# Shaping a nanobody against an ArpU family regulator

The starting design is a 119-residue nanobody that rests all three of its binding loops, the CDRs, on a mostly helical surface. That surface belongs to the target, a phage transcriptional regulator of the ArpU family from Pediococcus.

Target sequence: MAKYDEVARVLKQVPRLKRIAGKRLTDLRSPSPDGMPHGNGVEVDERIIGRLDAQKELENIMFCLSFLRDDYQQILLKKYMTADKQTDIAIAMDLGISDGTLYRWQSKALQEFKEAYYGY

Starting nanobody: EVQLVESGGGVVQPGGSLRLSCAASGFTFPINFVYWYRQAAGIERELIASIILDIFISYVDSVKGRFTISRDNSENTMYLQMNSLRAEDTGLYYCATFTRRGGRKVQVWGQGTLVTVSS

The two are predicted to dock like this:
Amino acid sequence: MAKYDEVARVLKQVPRLKRIAGKRLTDLRSPSPDGMPHGNGVEVDERIIGRLDAQKELENIMFCLSFLRDDYQQILLKKYMTADKQTDIAIAMDLGISDGTLYRWQSKALQEFKEAYYGY
Amino acid sequence: EVQLVESGGGVVQPGGSLRLSCAASGFTFPINFVYWYRQAAGIERELIASIILDIFISYVDSVKGRFTISRDNSENTMYLQMNSLRAEDTGLYYCATFTRRGGRKVQVWGQGTLVTVSS
């Protein structure tokens, strides 16, 4: 198992968390005559709770990222935290660094995020 | 040394629009954490908008749908587009980010730009 698979999985959740947290409350409680399922007030409440939970996790991830060097933050953003997948070559070009530097900095960035997120 | 300078404030009638700018200098890379605050007379400084890593855009309820935060990484400049301005939007507007000093992360502020919405 790759050394950073678990922490990379946390970062990879960000696009999904962003979609959940970006839903408006009005979209969840639509006032249309019957566009919102009436018979599932529990489901509506769960969607609102799920939105708040997603926002809290995004805030926690962003807080943990804030302790890293800004270039490490950009590496993790481009590698794991966007839906638009880039090749390592494209990422290195965008950042103005070599492929070897990208590999080394990516590893350090993952280690520092892991320590911030898990405490070890 | 990292510096932030706000501009674009002014006097505007209710319903008008302004675009605030925040120019950042002393950075070797784009700013990842961008915040806008405002301070009305007699009120503590209030966070009103944020954009973090182009992923997380957040607004206080009183400005949602009227204000839009954005940035141009090529110019290292952040913006706040303010539409449908109201008298209660009057105040001193600040941009903010984080920097490191002595191993600690500290918040960096601009000097502010004044927005006056008068009828």

Residues are numbered sequentially along each chain, without an antibody numbering scheme. In CDR1, F29, N32 and F33 meet target S66, D70, Q73 and Q74. In CDR2, I52, L53, I55 and F56 cover a largely hydrophobic patch formed by target V14, K18, L58, M62, L77 and M81. In CDR3, R100 and K105 hydrogen bond to target F67 and S66, respectively.

All structures and binding outcomes here come from a structure prediction model, and none is measured. Each design makes one mutation in the current lead, the best nanobody so far.

## The hydrophobic patch and the loop near target F67

Binder L53 rests against target L77. True or false: L53K and the starting design bind about equally? False; the variant is predicted to bind worse. It has no reliable pose to inspect, but a charged lysine probably suits this greasy patch poorly.

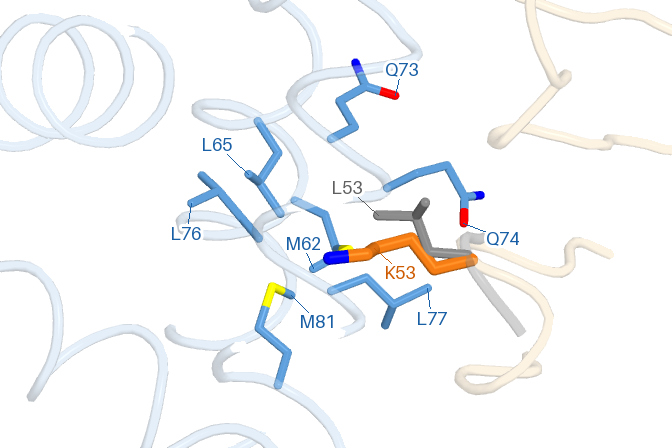
L53K laid onto the earlier pose, with the old side chain in gray, the new one in orange, and target residues including M62, L77 and M81 in blue. Only one of the repeated predictions is pictured each time, with dashes for its possible hydrogen bonds; some don't hold up in repeat predictions, and the text doesn't count them.

Binder R100 lies against target F67 and hydrogen bonds to its backbone. Does R100H hurt binding? No, it is predicted to help, and this design becomes the current lead. The pose shifts, and H100 bonds to the backbone of target S66, F67 and L68 while touching F67, L68 and R69. Binder I55 loses target M81. A compact polar ring seems to fit the start of this target loop better than a long arginine.

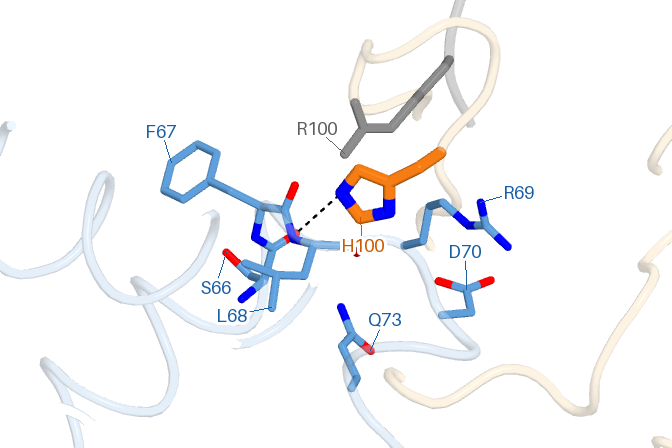
R100H beside target S66, F67, L68 and R69.

What is the impact of H100W, which replaces that backbone-bonding histidine? Negative, most likely: predicted binding falls, and no trustworthy pose emerges. Tryptophan may be too large to reproduce the histidine's bonding geometry.

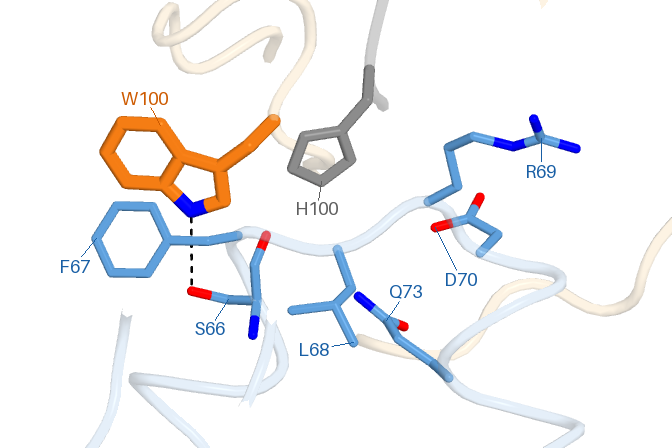
H100W with target S66, F67, L68 and R69.

In the current lead, binder F33 touches target P31, S66 and Q73. Is F33I an upgrade or a downgrade? A predicted downgrade. The model cannot place this variant with confidence, though a shorter, branched side chain may fail to reach the same surface.

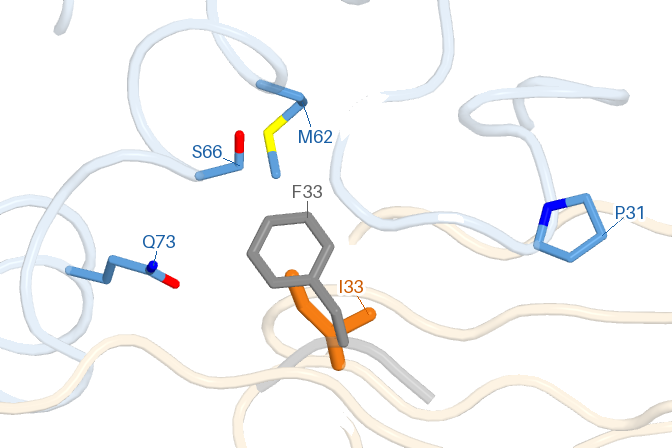
F33I near target P31, M62, S66 and Q73.

## Polar neighbors along the helices

Binder F56 now contacts target L28 and M62. Is it true that F56Y leaves binding about the same? No; the variant is predicted to bind better and takes over as the current lead. Y56 keeps target M62 and both touches and hydrogen bonds to E59, suggesting that the added hydroxyl suits the polar edge of the patch. The pose shifts too: binder D54 gains a backbone hydrogen bond to target K18, binder I55 regains target M81, and binder H100 loses its bond to target F67.

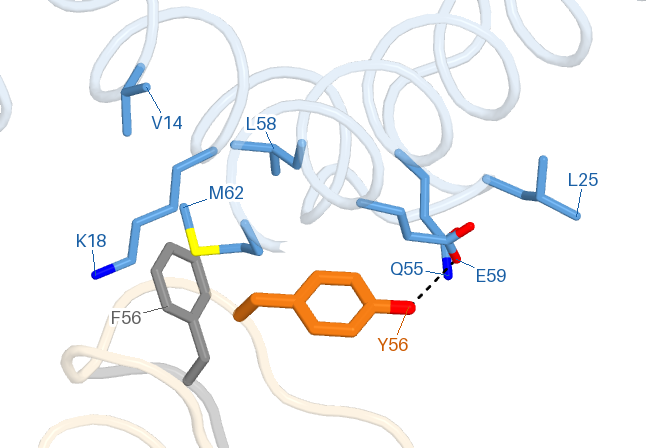
F56Y among target Q55, L58, E59 and M62.

In this pose, binder F33 sits against target M62, L65, S66 and Q73. Would F33R cost any binding? No, it is essentially neutral in the prediction, and the current lead keeps F33. R33 touches target S66 and hydrogen bonds to Q73, while binder N32 loses its bond to target Q73 and its packing against Q74. The gains and losses may simply cancel.

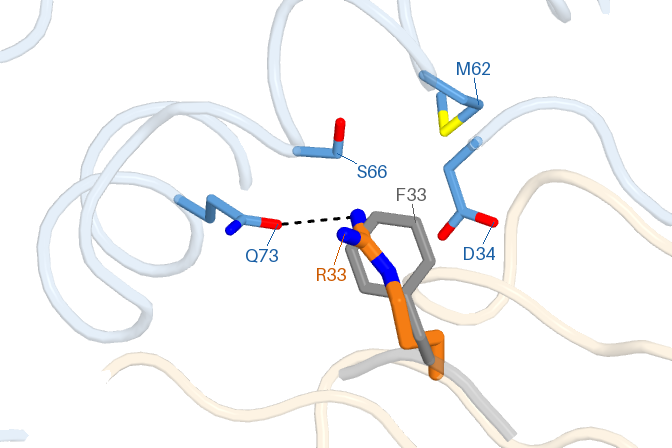
F33R, with the old binder laid onto the new pose, near target M62, S66 and Q73.

Binder P30 only grazes target Q74. What effect does P30L have? Most likely a negative one, according to the model. Leucine makes the same glancing contact, so the contacts do not explain the loss. Proline may help hold CDR1 in shape.

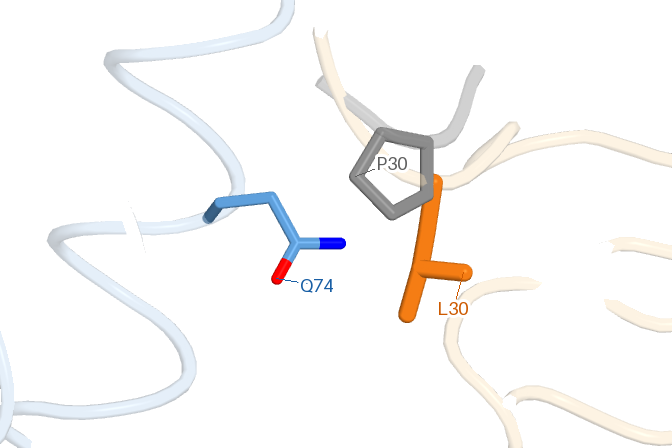
P30L next to target Q74.

## Hydrogen bonds from target S66 to Q74

Binder H100 now bonds to target D70 and the backbone of S66 and L68, and leans on L68 and R69. Is H100F a step up or down? A step down in predicted binding. F100 still touches target L68 and R69 but forms no hydrogen bonds, and binder D54 loses its bond to target K18. Histidine's ring nitrogens appear to supply something that packing alone cannot.

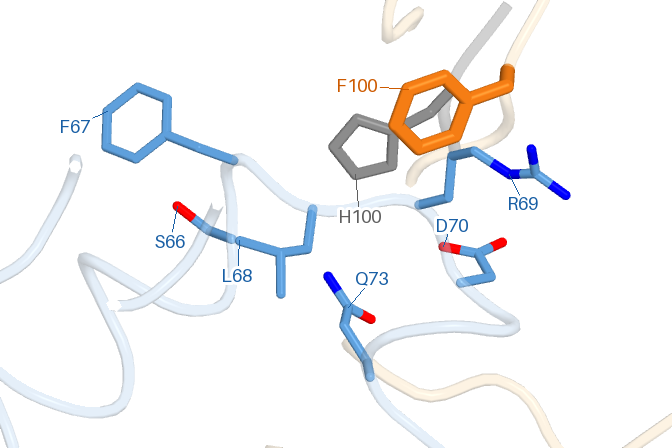
H100F beside target S66, L68, R69 and D70.

Binder N32 nestles against target Q73 and Q74, bonding to both and to the backbone of D70. True or false: N32K binds about as well as the current lead? False; it is predicted to bind far worse. No dependable pose results, but lysine plausibly cannot replace a short amide that both donates and accepts hydrogen bonds.

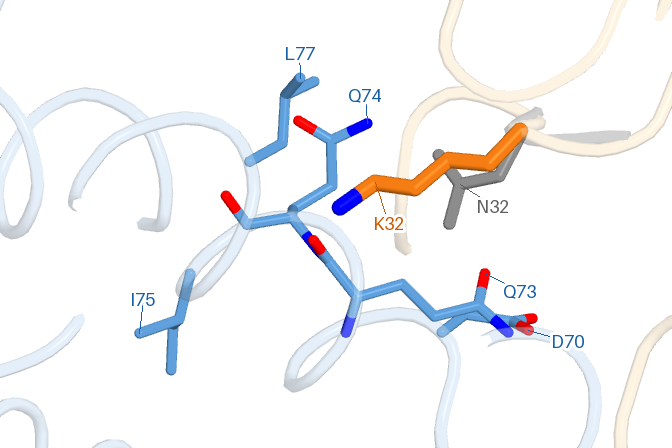
N32K laid onto the earlier pose, near target D70, Q73 and Q74.

Binder K105 touches target S66 and hydrogen bonds to it. Does K105I do any harm? Yes, predicted binding suffers badly. The variant's placement is uncertain, but isoleucine lacks both lysine's reach and its bonding tip, and either could matter here.

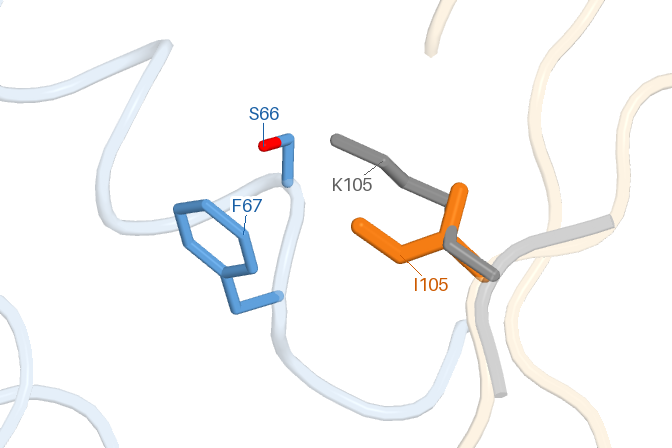
K105I laid onto the earlier pose, beside target S66 and F67.

## Around target V14, K18 and E59

Binder I55 fits among target V14, M62, L77 and M81. How does I55F affect binding? The predicted impact is strongly negative. F55 touches target V14 and K18, with a backbone bond to K18, but leaves M62, L77 and M81. Binder D54 loses its bond to target K18 and binder Y56 loses target E59, although binder H100 regains its bond to target F67. The ring is probably too bulky for the space isoleucine fills.

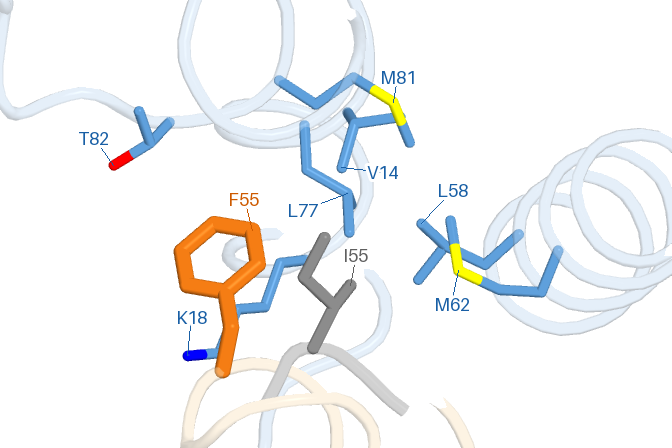
I55F among target V14, K18, M62, L77 and M81.

Is I55Y, at the same hydrophobic spot, an upgrade or a downgrade? A large downgrade in the prediction. Y55 contacts target V14, K18 and T82, again giving up M62, L77 and M81. Both aromatics leave the same partners, which supports the idea that shape matters here as well as greasiness.

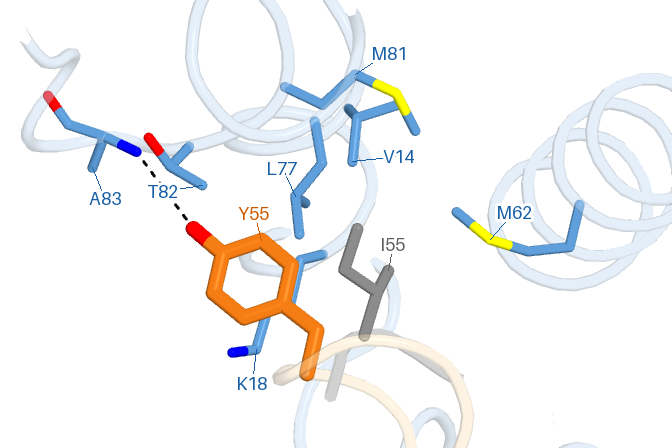
I55Y with target V14, K18, M81 and T82.

Binder D54 hydrogen bonds to target K18 through its own backbone. Is it fair to say that D54L binds about equally? No; it is predicted to bind worse. L54 barely brushes target K18, and the bond is gone. Aspartate may favor the loop shape that presents this backbone, and its charge may complement the lysine.

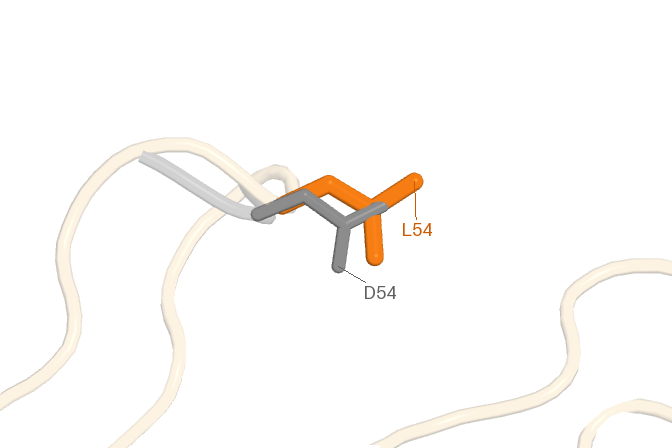
D54L, with no target residue close enough to be drawn.

Binder Y56 contacts target E59 and M62 and bonds to E59. Does Y56H weaken binding? Yes, the model expects it to. H56 touches target L58 and M62 without bonding to E59, and binder D54 loses its bond to target K18. The smaller ring probably cannot reach as far as tyrosine's hydroxyl.

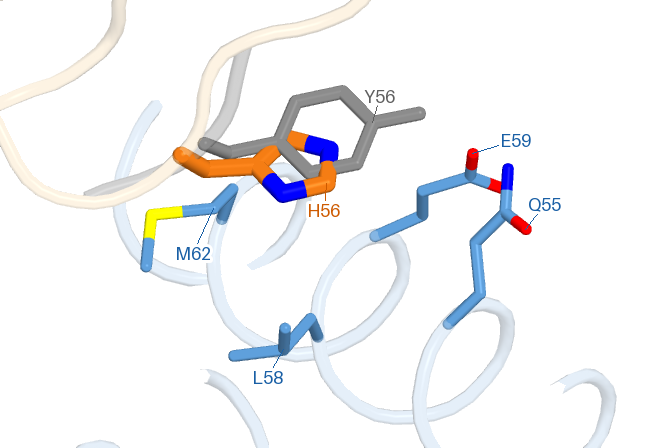
Y56H near target Q55, L58, E59 and M62.

## The glutamines at target 73 and 74

Binder N32 still bonds to target Q73, Q74 and the backbone of D70. What is the impact of N32R? Sharply negative in the prediction, with no convincing pose. As with lysine, a long cationic side chain seems a poor substitute for the compact, neutral asparagine.

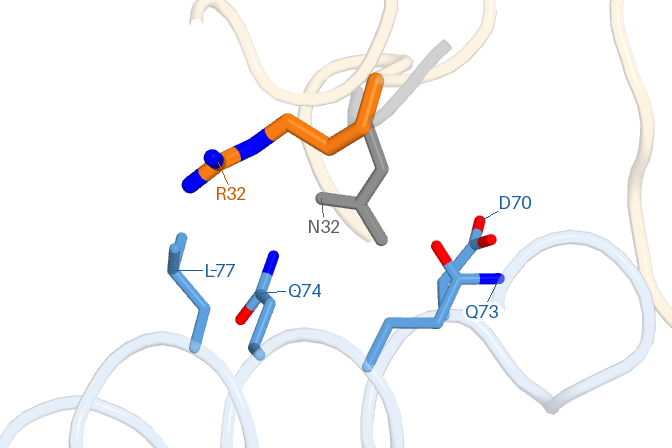
N32R beside target D70, Q73, Q74 and L77.

Binder L53 now only skims target M62, L65, Q74, L77 and M81. Is L53Y an upgrade or a downgrade? A predicted upgrade, and it becomes the current lead. Y53 presses against target M62 and L77 and hydrogen bonds to Q73 and Q74, so tyrosine appears to bridge the hydrophobic and polar parts of the site.

Its neighbors adjust as well. Binder D54 gains a salt bridge with target K18, and target Q55 picks up packing from binder Y56 and a backbone bond from binder I57. Binder N32 gives up its contacts with target D70 and Q73.

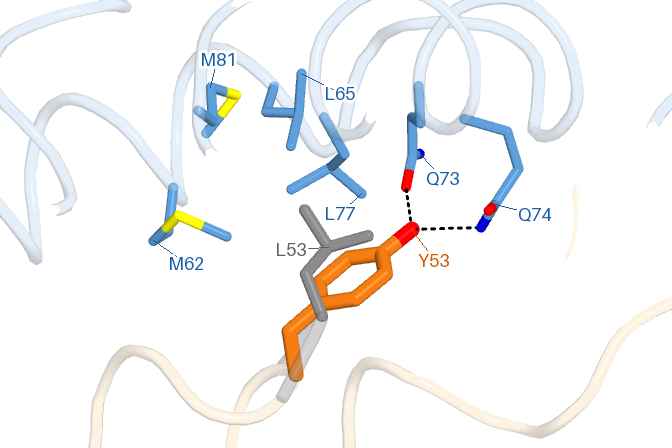
L53Y among target M62, Q73, Q74 and L77.

## The edges near target Q55 and D70

Binder Y56 now lies along target Q55, L58 and E59. True or false: Y56R and the current lead bind about equally? False; the variant is predicted to bind far worse, and its pose is unresolved. Arginine might look like a natural partner for target E59, but this surface seems to prefer a broad aromatic ring.

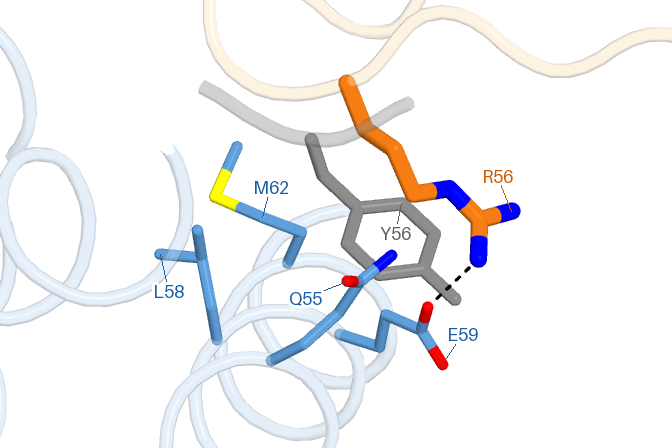
Y56R with target Q55, L58, E59 and M62.

Binder I57 bonds to target Q55 through its own backbone. Does I57N hurt? Yes, predicted binding drops steeply. N57 has no steady contact with the target, and the pose shifts. Binder Y53 loses target M62 and Q73, and binder F29 trades target D70 for L95, while binder P30 and N32 gain bonds to target Q74 and Q73, respectively. Isoleucine may support the shape of CDR2, even though its contact runs through the backbone.

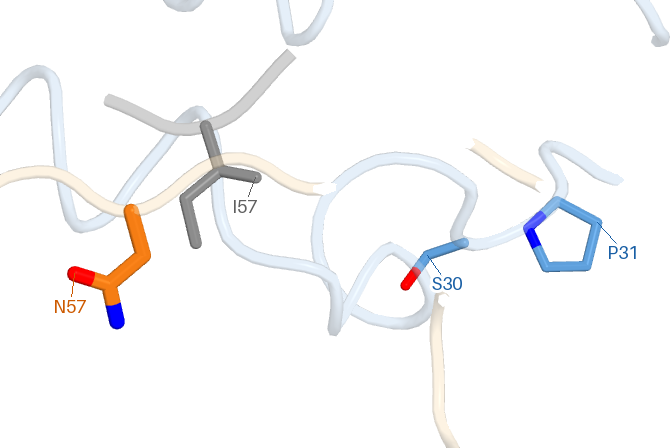
I57N with target S30 and P31.

Binder F29 rests on target D70 and D71. How would you describe the impact of F29S? Positive, most likely: predicted binding improves, and the mutation is kept. S29 hydrogen bonds to target D70. A small hydroxyl plausibly suits this acidic spot better than a large hydrophobic ring.

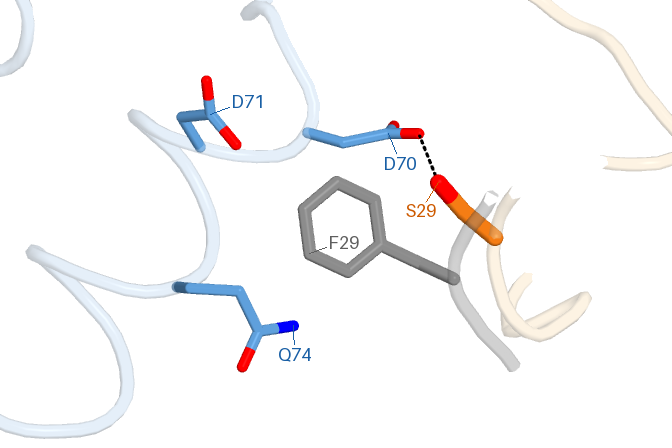
F29S beside target D70, D71 and Q74.

## The whole interface

The best design of the series carries F29S, L53Y, F56Y and R100H. It is predicted to bind far better than the starting design, and its interface is modelled with confidence.

Final nanobody: EVQLVESGGGVVQPGGSLRLSCAASGFTSPINFVYWYRQAAGIERELIASIIYDIYISYVDSVKGRFTISRDNSENTMYLQMNSLRAEDTGLYYCATFTHRGGRKVQVWGQGTLVTVSS

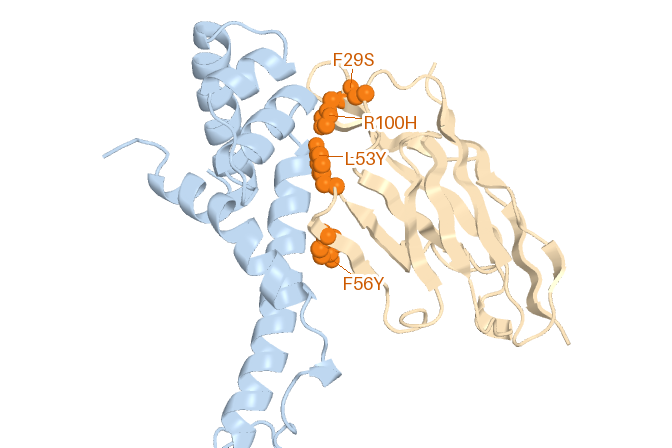
The whole final complex, with the target in pale blue, the binder in pale orange, and the side chains that differ from the start as orange spheres.

What does this target want from a binder? On the hydrophobic patch, the predictions favor a closely fitted CDR2. Binder I52 and I55 cover target M62, with I55 also reaching target V14 and K18. Tyrosines do best where that patch meets polar residues: binder Y53 links target M62 and L77 to Q73 and Q74, and binder Y56 lies along target Q55, L58 and E59. Binder D54 and I57 bond through their backbones, yet their side chains appear worth keeping, as does P30 in CDR1.

Around target S66 to D70, the predictions favor hydrogen bonding: serine at binder 29 for target D70, histidine at binder 100 for the backbone of target S66 and L68, and lysine at binder 105 for target S66. Binder F33 and F98 also rest on that serine, and position 33 tolerates arginine in an earlier lead, though not isoleucine in another.

The predictions disfavor lysine at binder 53, arginine or histidine at 56, aromatic rings at 55, and hydrophobic replacements at 100 or 105. Long cationic side chains at binder 32 also fare badly, although N32 is no longer among the final design's main contacts. Overall, they favor snug aliphatic packing on the patch, tyrosines along its border, and polar side chains of suitable reach beyond it.